# Side-chain substitutions in a minibinder against TsaE

Target, tRNA threonylcarbamoyladenosine biosynthesis protein TsaE from Candidatus Caldatribacterium: MREVAFWRTESPEETKRLGKEFVLGFCRPPVLVLLSGELGAGKTVFVKGMAQALGIPESEVRSPTFSLVHEYSGKPYPLYHMDFYRLSRWEEVVDLGFPEYLEGGGIVVVEWGEKFLSFFPPPFFWVQIGIVDECVRHIRVTHSGGGDDSRP

Starting design, a 90-residue minibinder: GAKELEKLFREHPEEVEEFFKLLVKKAKKMDDEELVKYLQDISPISAYLLEEIREGVEDEDQKQSMLEKIVEVNAQLGQVYWDRLKKKKQ

In silico complex, binder last:
């Protein structure tokens, strides 16, 4: 695992913009994105930015803490937004159909996914949002593997 | 846990390395329950090591080496597990 980006943001709008730039610059579906941060760090704000990159209105993006999965019809690929906060066993993740979402050709973004970190097959991104100050965040992007196009 | 594994890796690195080697060799013979238990038990340790390395602690090189070995083992056992899941879904 290696750090591929580190950003400092000073507003929710900057965090959202970086979510958009993250998709445009880093995501090559199918791709898994783990999204970490304490409550109120800006995880769903970052996902709203990811959705914007795919032409999904940000007003449609809501936290899936209780519904567990939201599916969005993005262009050119879908966005699958998940939250594992309420899950305690890997069998529950499988019961959601998570393996099938990974094969679905889109972007799978998982809030609280680090709870099951060792289960996720490379390659994936791990985006960590840390609260520095009331309006200030640090966003660290780690990649779990090399290029996935041509090597075993 | 994580502190116990760090101690073993520091004090008995060859034994830890041999343990991981044997674990990888038997991965295809482990049942799904054994694979899930390993992957679930090791997840907090991997997260702990990543956090420590990010904070730039003094023994960063040793923790990086541990993490790289754990990630390599997890990828191989995870691949066995995921291949089985894909077959069951077909």

The binder meets the target with helices 3 and 4. Binder V36, L39, Q40, S43 and N74 gather around the target loop bearing S118 and F119. Binder Y81 rests on target W90, and binder W82 lies against a hydrophobic patch of target W90, F98, P99, L102 and P121.

All structures and binding effects described here come from computational prediction, not from experiment. Each trial modifies the working design, the best so far, and is compared with it.

## The S118–F119 loop and its charged surroundings

Trial 1 combines L39→A and K86→R. L39, in helix 3, lies against target S118 and F119, while K86, in helix 4, only grazes target E103. The variant is a poorer predicted binder and is dropped. It cannot be placed reliably on the target. Alanine may leave the F119 ring less covered, although the two substitutions are not separated.

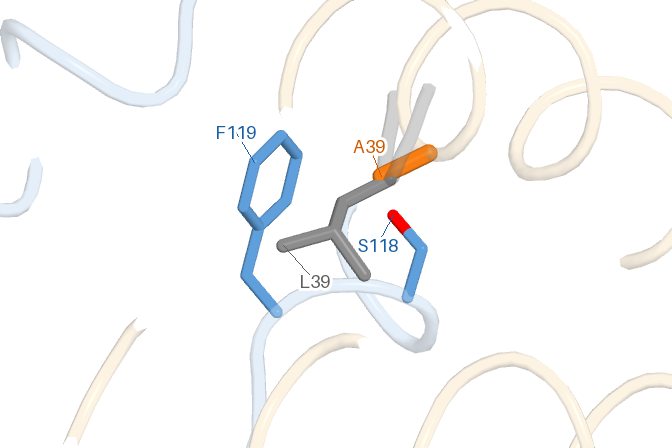
L39→A beside target S118 and F119, with the old side chain gray, the new one orange and target residues blue. The close-ups each come from a single predicted structure, whose polar contacts are dashed; the discussion ignores those that don't recur across predictions.

Trial 2 makes K89→E in helix 4, where the lysine forms a salt bridge with target E100. Predicted affinity is lower, so K89 stays. The new contacts are uncertain, but the charge reversal probably turns an attraction into a repulsion.

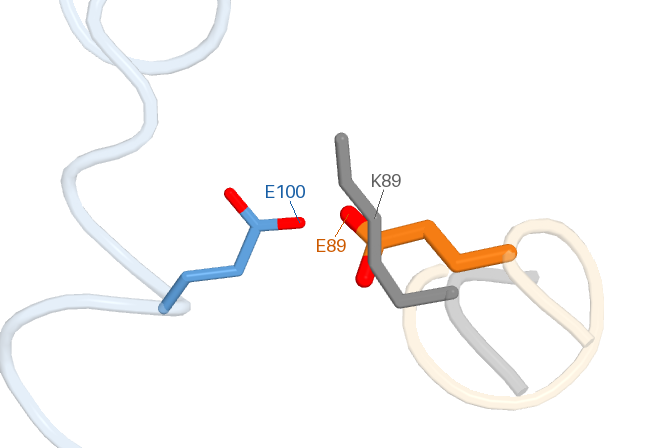
K89→E, overlaid on the earlier pose, with target E100.

Trial 3 pairs L39→R with N74→D. Both original residues touch target S118, with N74 hydrogen-bonding to it from helix 4. The pair is expected to reduce affinity and is not kept. No dependable binding mode emerges. Either new charge could be costly to shield from water beside this largely nonpolar loop.

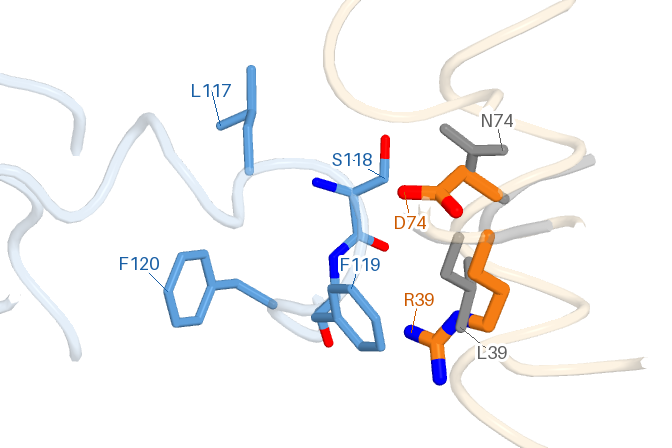
L39→R and N74→D, overlaid on the earlier pose, with target L117, S118, F119 and F120.

Trial 4 changes only that hydrogen-bonding partner of target S118, through N74→Q. Predicted binding is reduced, and asparagine remains. The complex is poorly defined, but since glutamine keeps the amide and adds a methylene, side-chain length likely matters here.

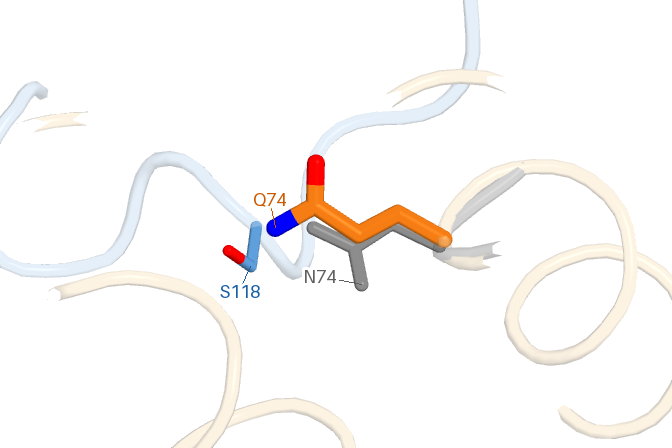
N74→Q, overlaid on the earlier pose, with target S118.

Trial 5 introduces V36→F and S43→W in helix 3. V36 contacts target W90 and F119, and S43 hydrogen-bonds to both the backbone and side chain of target S118. Together they are predicted to diminish binding and are discarded. The binder's placement is unresolved, perhaps because one or both rings crowd the loop.

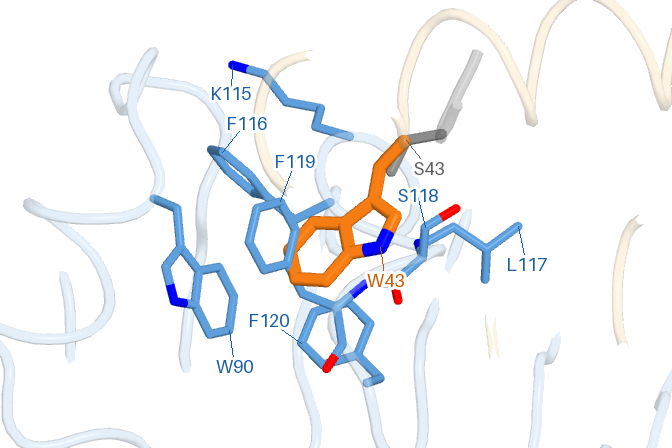
S43→W, overlaid on the earlier pose, with target W90 and K115 through F120.

Trial 6 makes L39→M, at the contact with target S118 and F119, and R54→N. R54, in helix 3, lies against the like-charged target R140. Predicted affinity is lower, and neither is retained. With no trustworthy geometry the cause is open, but any relief of charge repulsion appears insufficient to offset the other changes.

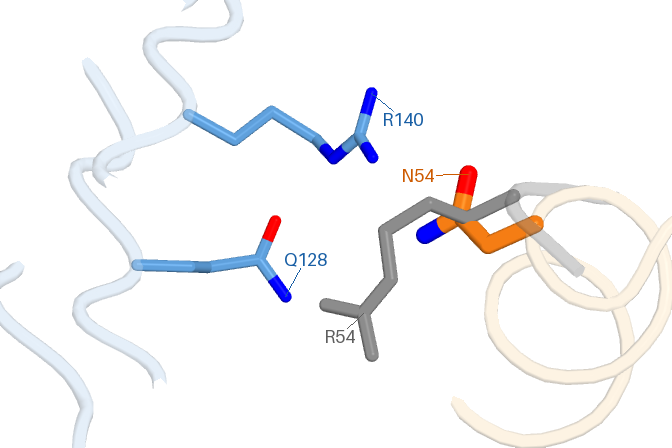
R54→N, overlaid on the earlier pose, with target Q128 and R140.

Trial 7 applies S43→T and R54→K to residues that touch target S118 and R140, respectively. The result is a poorer predicted binder, leaving the starting design in place. Its contacts cannot be assigned. Although hydroxyl and charge are preserved, threonine's added methyl or lysine's different shape may fit less well.

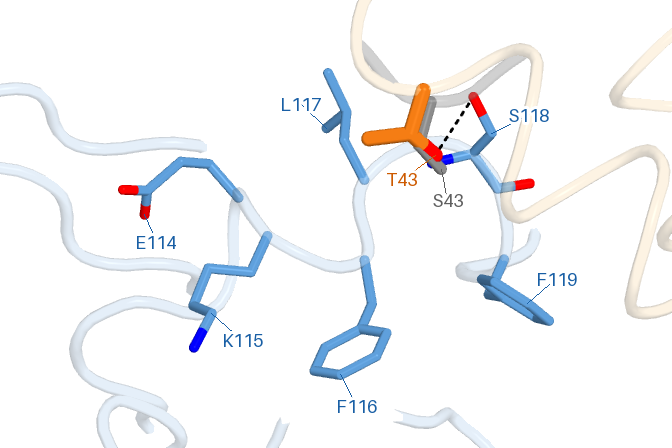
S43→T with target residues E114 through F119.

## The interface margins and the face toward F119

Trial 8 combines I42→Y and Q79→F. I42, in helix 3, brushes target S118, and Q79, in helix 4, has no consistent partner. Predicted binding is improved, and this becomes the working design. Y42 still only brushes S118, and F79 finds no stable contact. Elsewhere, binder V71 gains target M1 and binder Y81 gains target F119, while binder K89 loses its packing against target E100. Local contacts do not explain the gain, which may reflect a shift in how the helices sit.

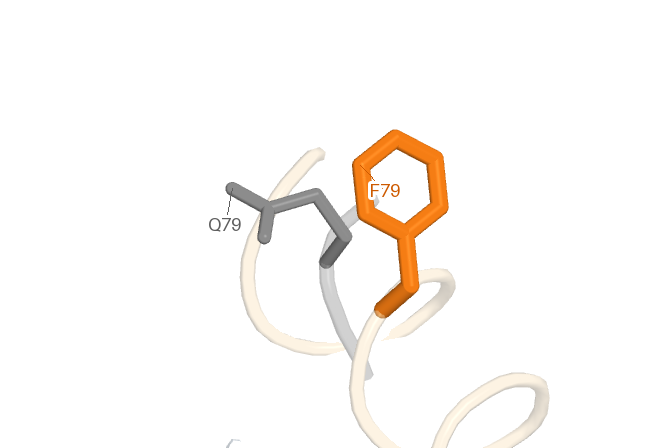
Q79→F, with no target residue near enough to draw.

Trial 9 tests L39→H, against target S118 and F119, with E55→D at a helix 3 position lacking a regular target contact. Predicted affinity is much lower, and both are rejected. No reliable complex is obtained. The more polar histidine is the likelier cause, given its location, but it is not tested alone.

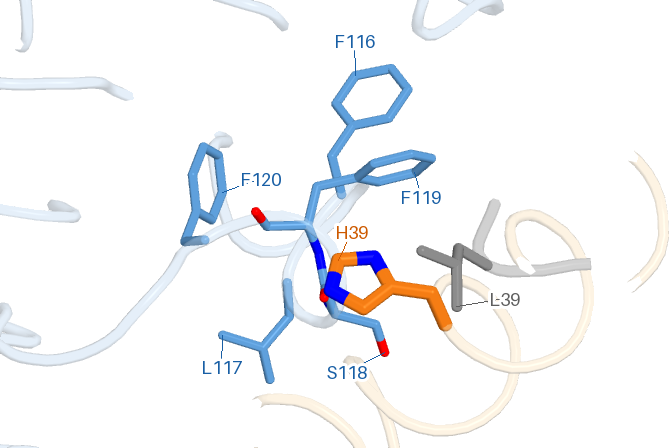
L39→H, overlaid on the earlier pose, with target F116 through F120.

Trial 10 makes V36→N and L39→Y, replacing two aliphatic side chains that share target F119. The pair is expected to reduce affinity sharply and is set aside. The arrangement is uncertain, and added polarity at 36 or added bulk at 39 could be responsible.

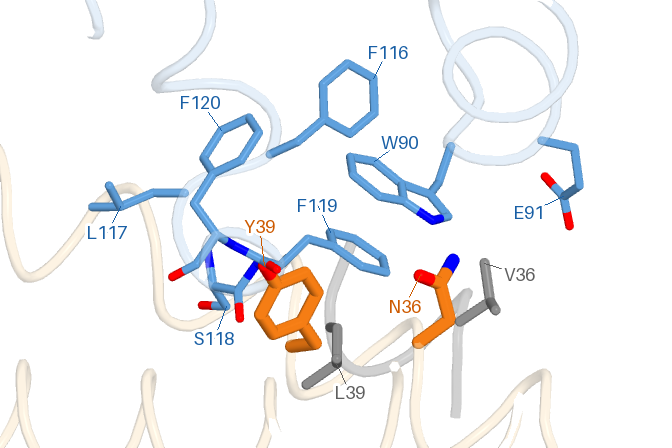
V36→N and L39→Y, overlaid on the earlier pose, with target W90, E91 and F116 through F120.

Trial 11 joins the reversion F79→Q to K89→R. F79 has no lasting contact, while K89 now forms salt bridges with target E100 and E103. The variant is a better predicted binder, and both substitutions carry forward. Binder R89 pairs with E103 alone, and Q79 has no steady partner. Arginine's broad guanidinium group may suit this acidic edge, though the reversion could also contribute.

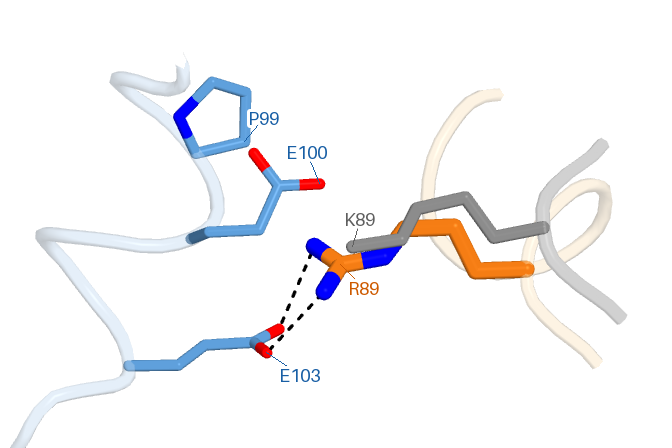
K89→R with target P99, E100 and E103.

## Helix 3 and the surface around W90

Trial 12 introduces V36→L and Y42→L. V36 sits against target W90 and F119, and Y42 lightly touches target S118. Predicted binding is greatly reduced, so the working design stands. No clear docking is found. Leucine may fit poorly at 36, or removing Y42 may undo an indirect benefit.

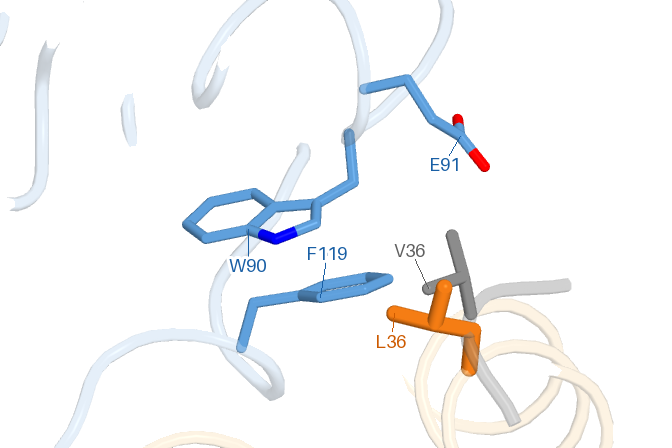
V36→L with target W90, E91 and F119.

Trial 13 couples L39→Y, at the contact with target S118 and F119, to E51→V. E51, in helix 3, hydrogen-bonds to target Q128. This is a far poorer predicted binder and is dropped. Its interface is undefined. Both Y39 variants fare badly, suggesting that the ring is hard to accommodate, but valine also cannot make the hydrogen bond.

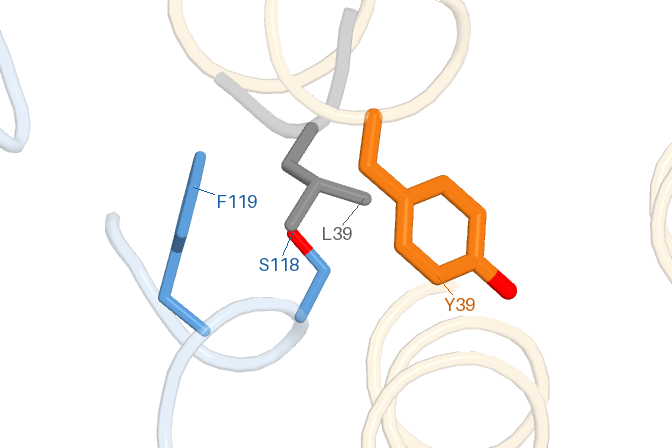
L39→Y with target S118 and F119.

Trial 14 makes the single substitution V36→E, at the valine touching target W90 and F119. It is predicted to boost binding strongly and enters the working design. E36 keeps the F119 contact but leaves W90. Binder L39 gains a backbone hydrogen bond to target S118, binder L50 meets target E114, and binder E51 approaches that like charge. Binder Q40 loses target R89, and binder S43 loses its contacts with target F116 and L117. E36 shows no salt bridge, so the benefit may come from a reseating of helix 3, with glutamate's methylenes still covering F119.

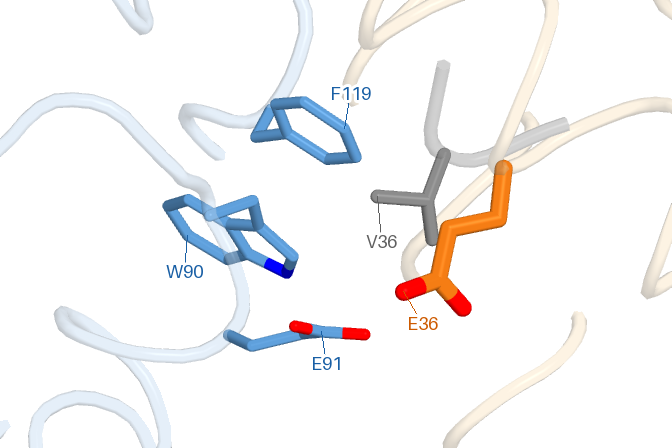
V36→E with target W90, E91 and F119.

Trial 15 combines Q40→E and L49→A in helix 3. Q40 hydrogen-bonds to the backbone of target W90, and L49 makes no persistent target contact. Predicted affinity is far lower, and neither is adopted. E40 nevertheless keeps the hydrogen bond, forms a salt bridge with target R89 and touches target W90, F116 and F119. Binder S43 and L50 recover earlier contacts, while those gained in trial 14 disappear. E40 may pull the helix from its favorable position, or A49 may weaken the binder's own packing.

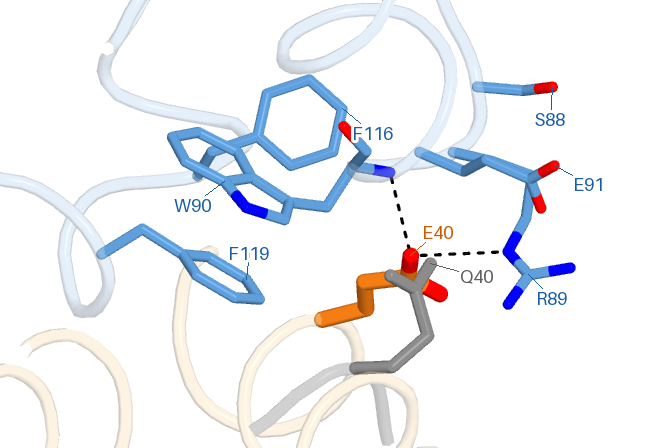
Q40→E with target S88 through E91, F116 and F119.

## The backbone contacts at S118 and the periphery

Trial 16 makes L39→W and G78→F. L39 lies against target S118 and F119, and both it and G78, in helix 4, hydrogen-bond to S118 through their backbones. The substitutions are predicted to diminish binding severely and are discarded. No credible pose results. Such close backbone approach probably leaves little room for large rings.

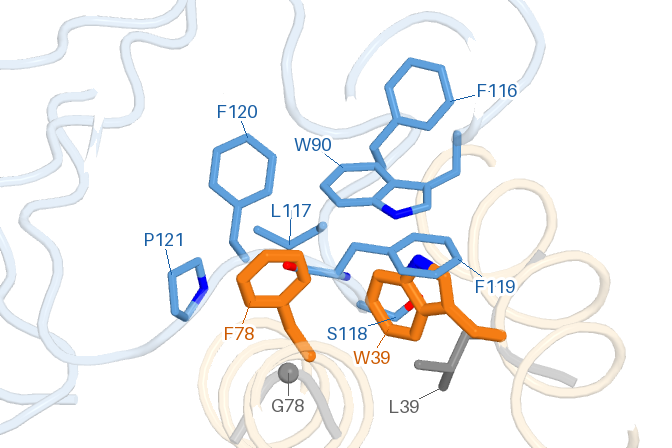
L39→W and G78→F, overlaid on the earlier pose, with target W90 and F116 through P121.

Trial 17 reverses a charge in helix 2 with K25→E, where lysine has no stable target partner. Predicted binding is essentially unchanged, and K25 is retained. Glutamate does not engage the target either, which likely explains the indifference.

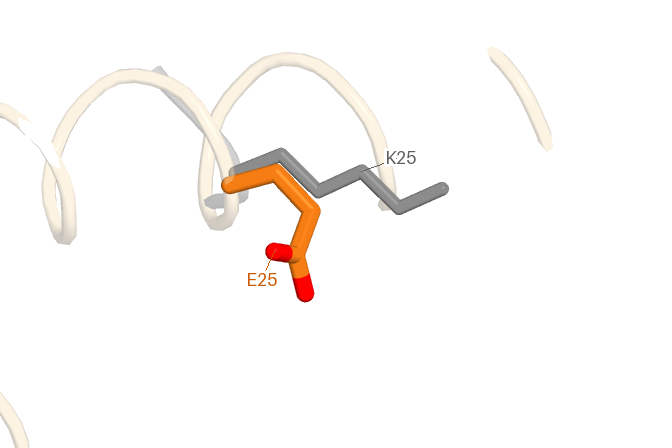
K25→E, with no target residue near enough to draw.

## The complete interface

The best design overall is that of trial 14: GAKELEKLFREHPEEVEEFFKLLVKKAKKMDDEELEKYLQDYSPISAYLLEEIREGVEDEDQKQSMLEKIVEVNAQLGQVYWDRLKKKRQ

It carries V36→E, I42→Y and K89→R, has a confidently modelled interface, and is a far better predicted binder than the starting design.

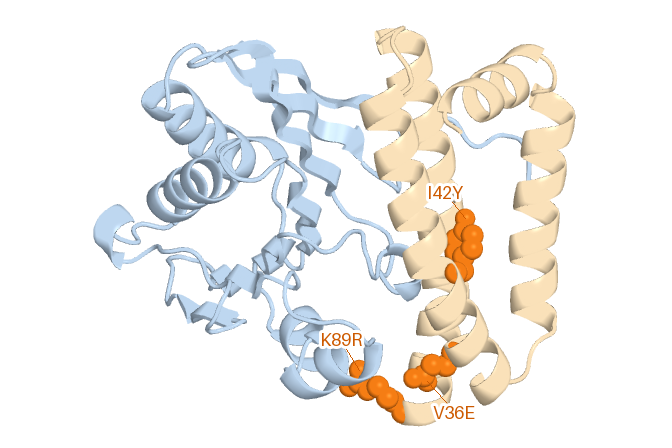
The final complex, with the target pale blue, the binder pale orange and side chains that differ from the start as orange spheres.

The predictions favor a close fit around target S118 and F119: glutamate at binder position 36, leucine at 39, glutamine at 40, serine at 43, asparagine at 74 and glycine at 78. Of these, only 36 and 74 are tested alone. On helix 4, aromatic Y81 and W82 cover the patch around target W90, while L67, V71 and A75 meet the nonpolar surface around target F124 and W126, roles inferred from contacts only. A positive side chain is favored at binder position 89, facing target E100 and E103. Binder Y42 accompanies higher predicted affinity, though without a clear contact to explain it.

The predictions argue against a negative charge at 89 and a longer amide at 74. With the caution due to paired substitutions, they also disfavor replacing L39 or placing large rings at 36, 43 or 78. An added salt bridge is no assurance of higher predicted affinity when the surrounding contacts shift.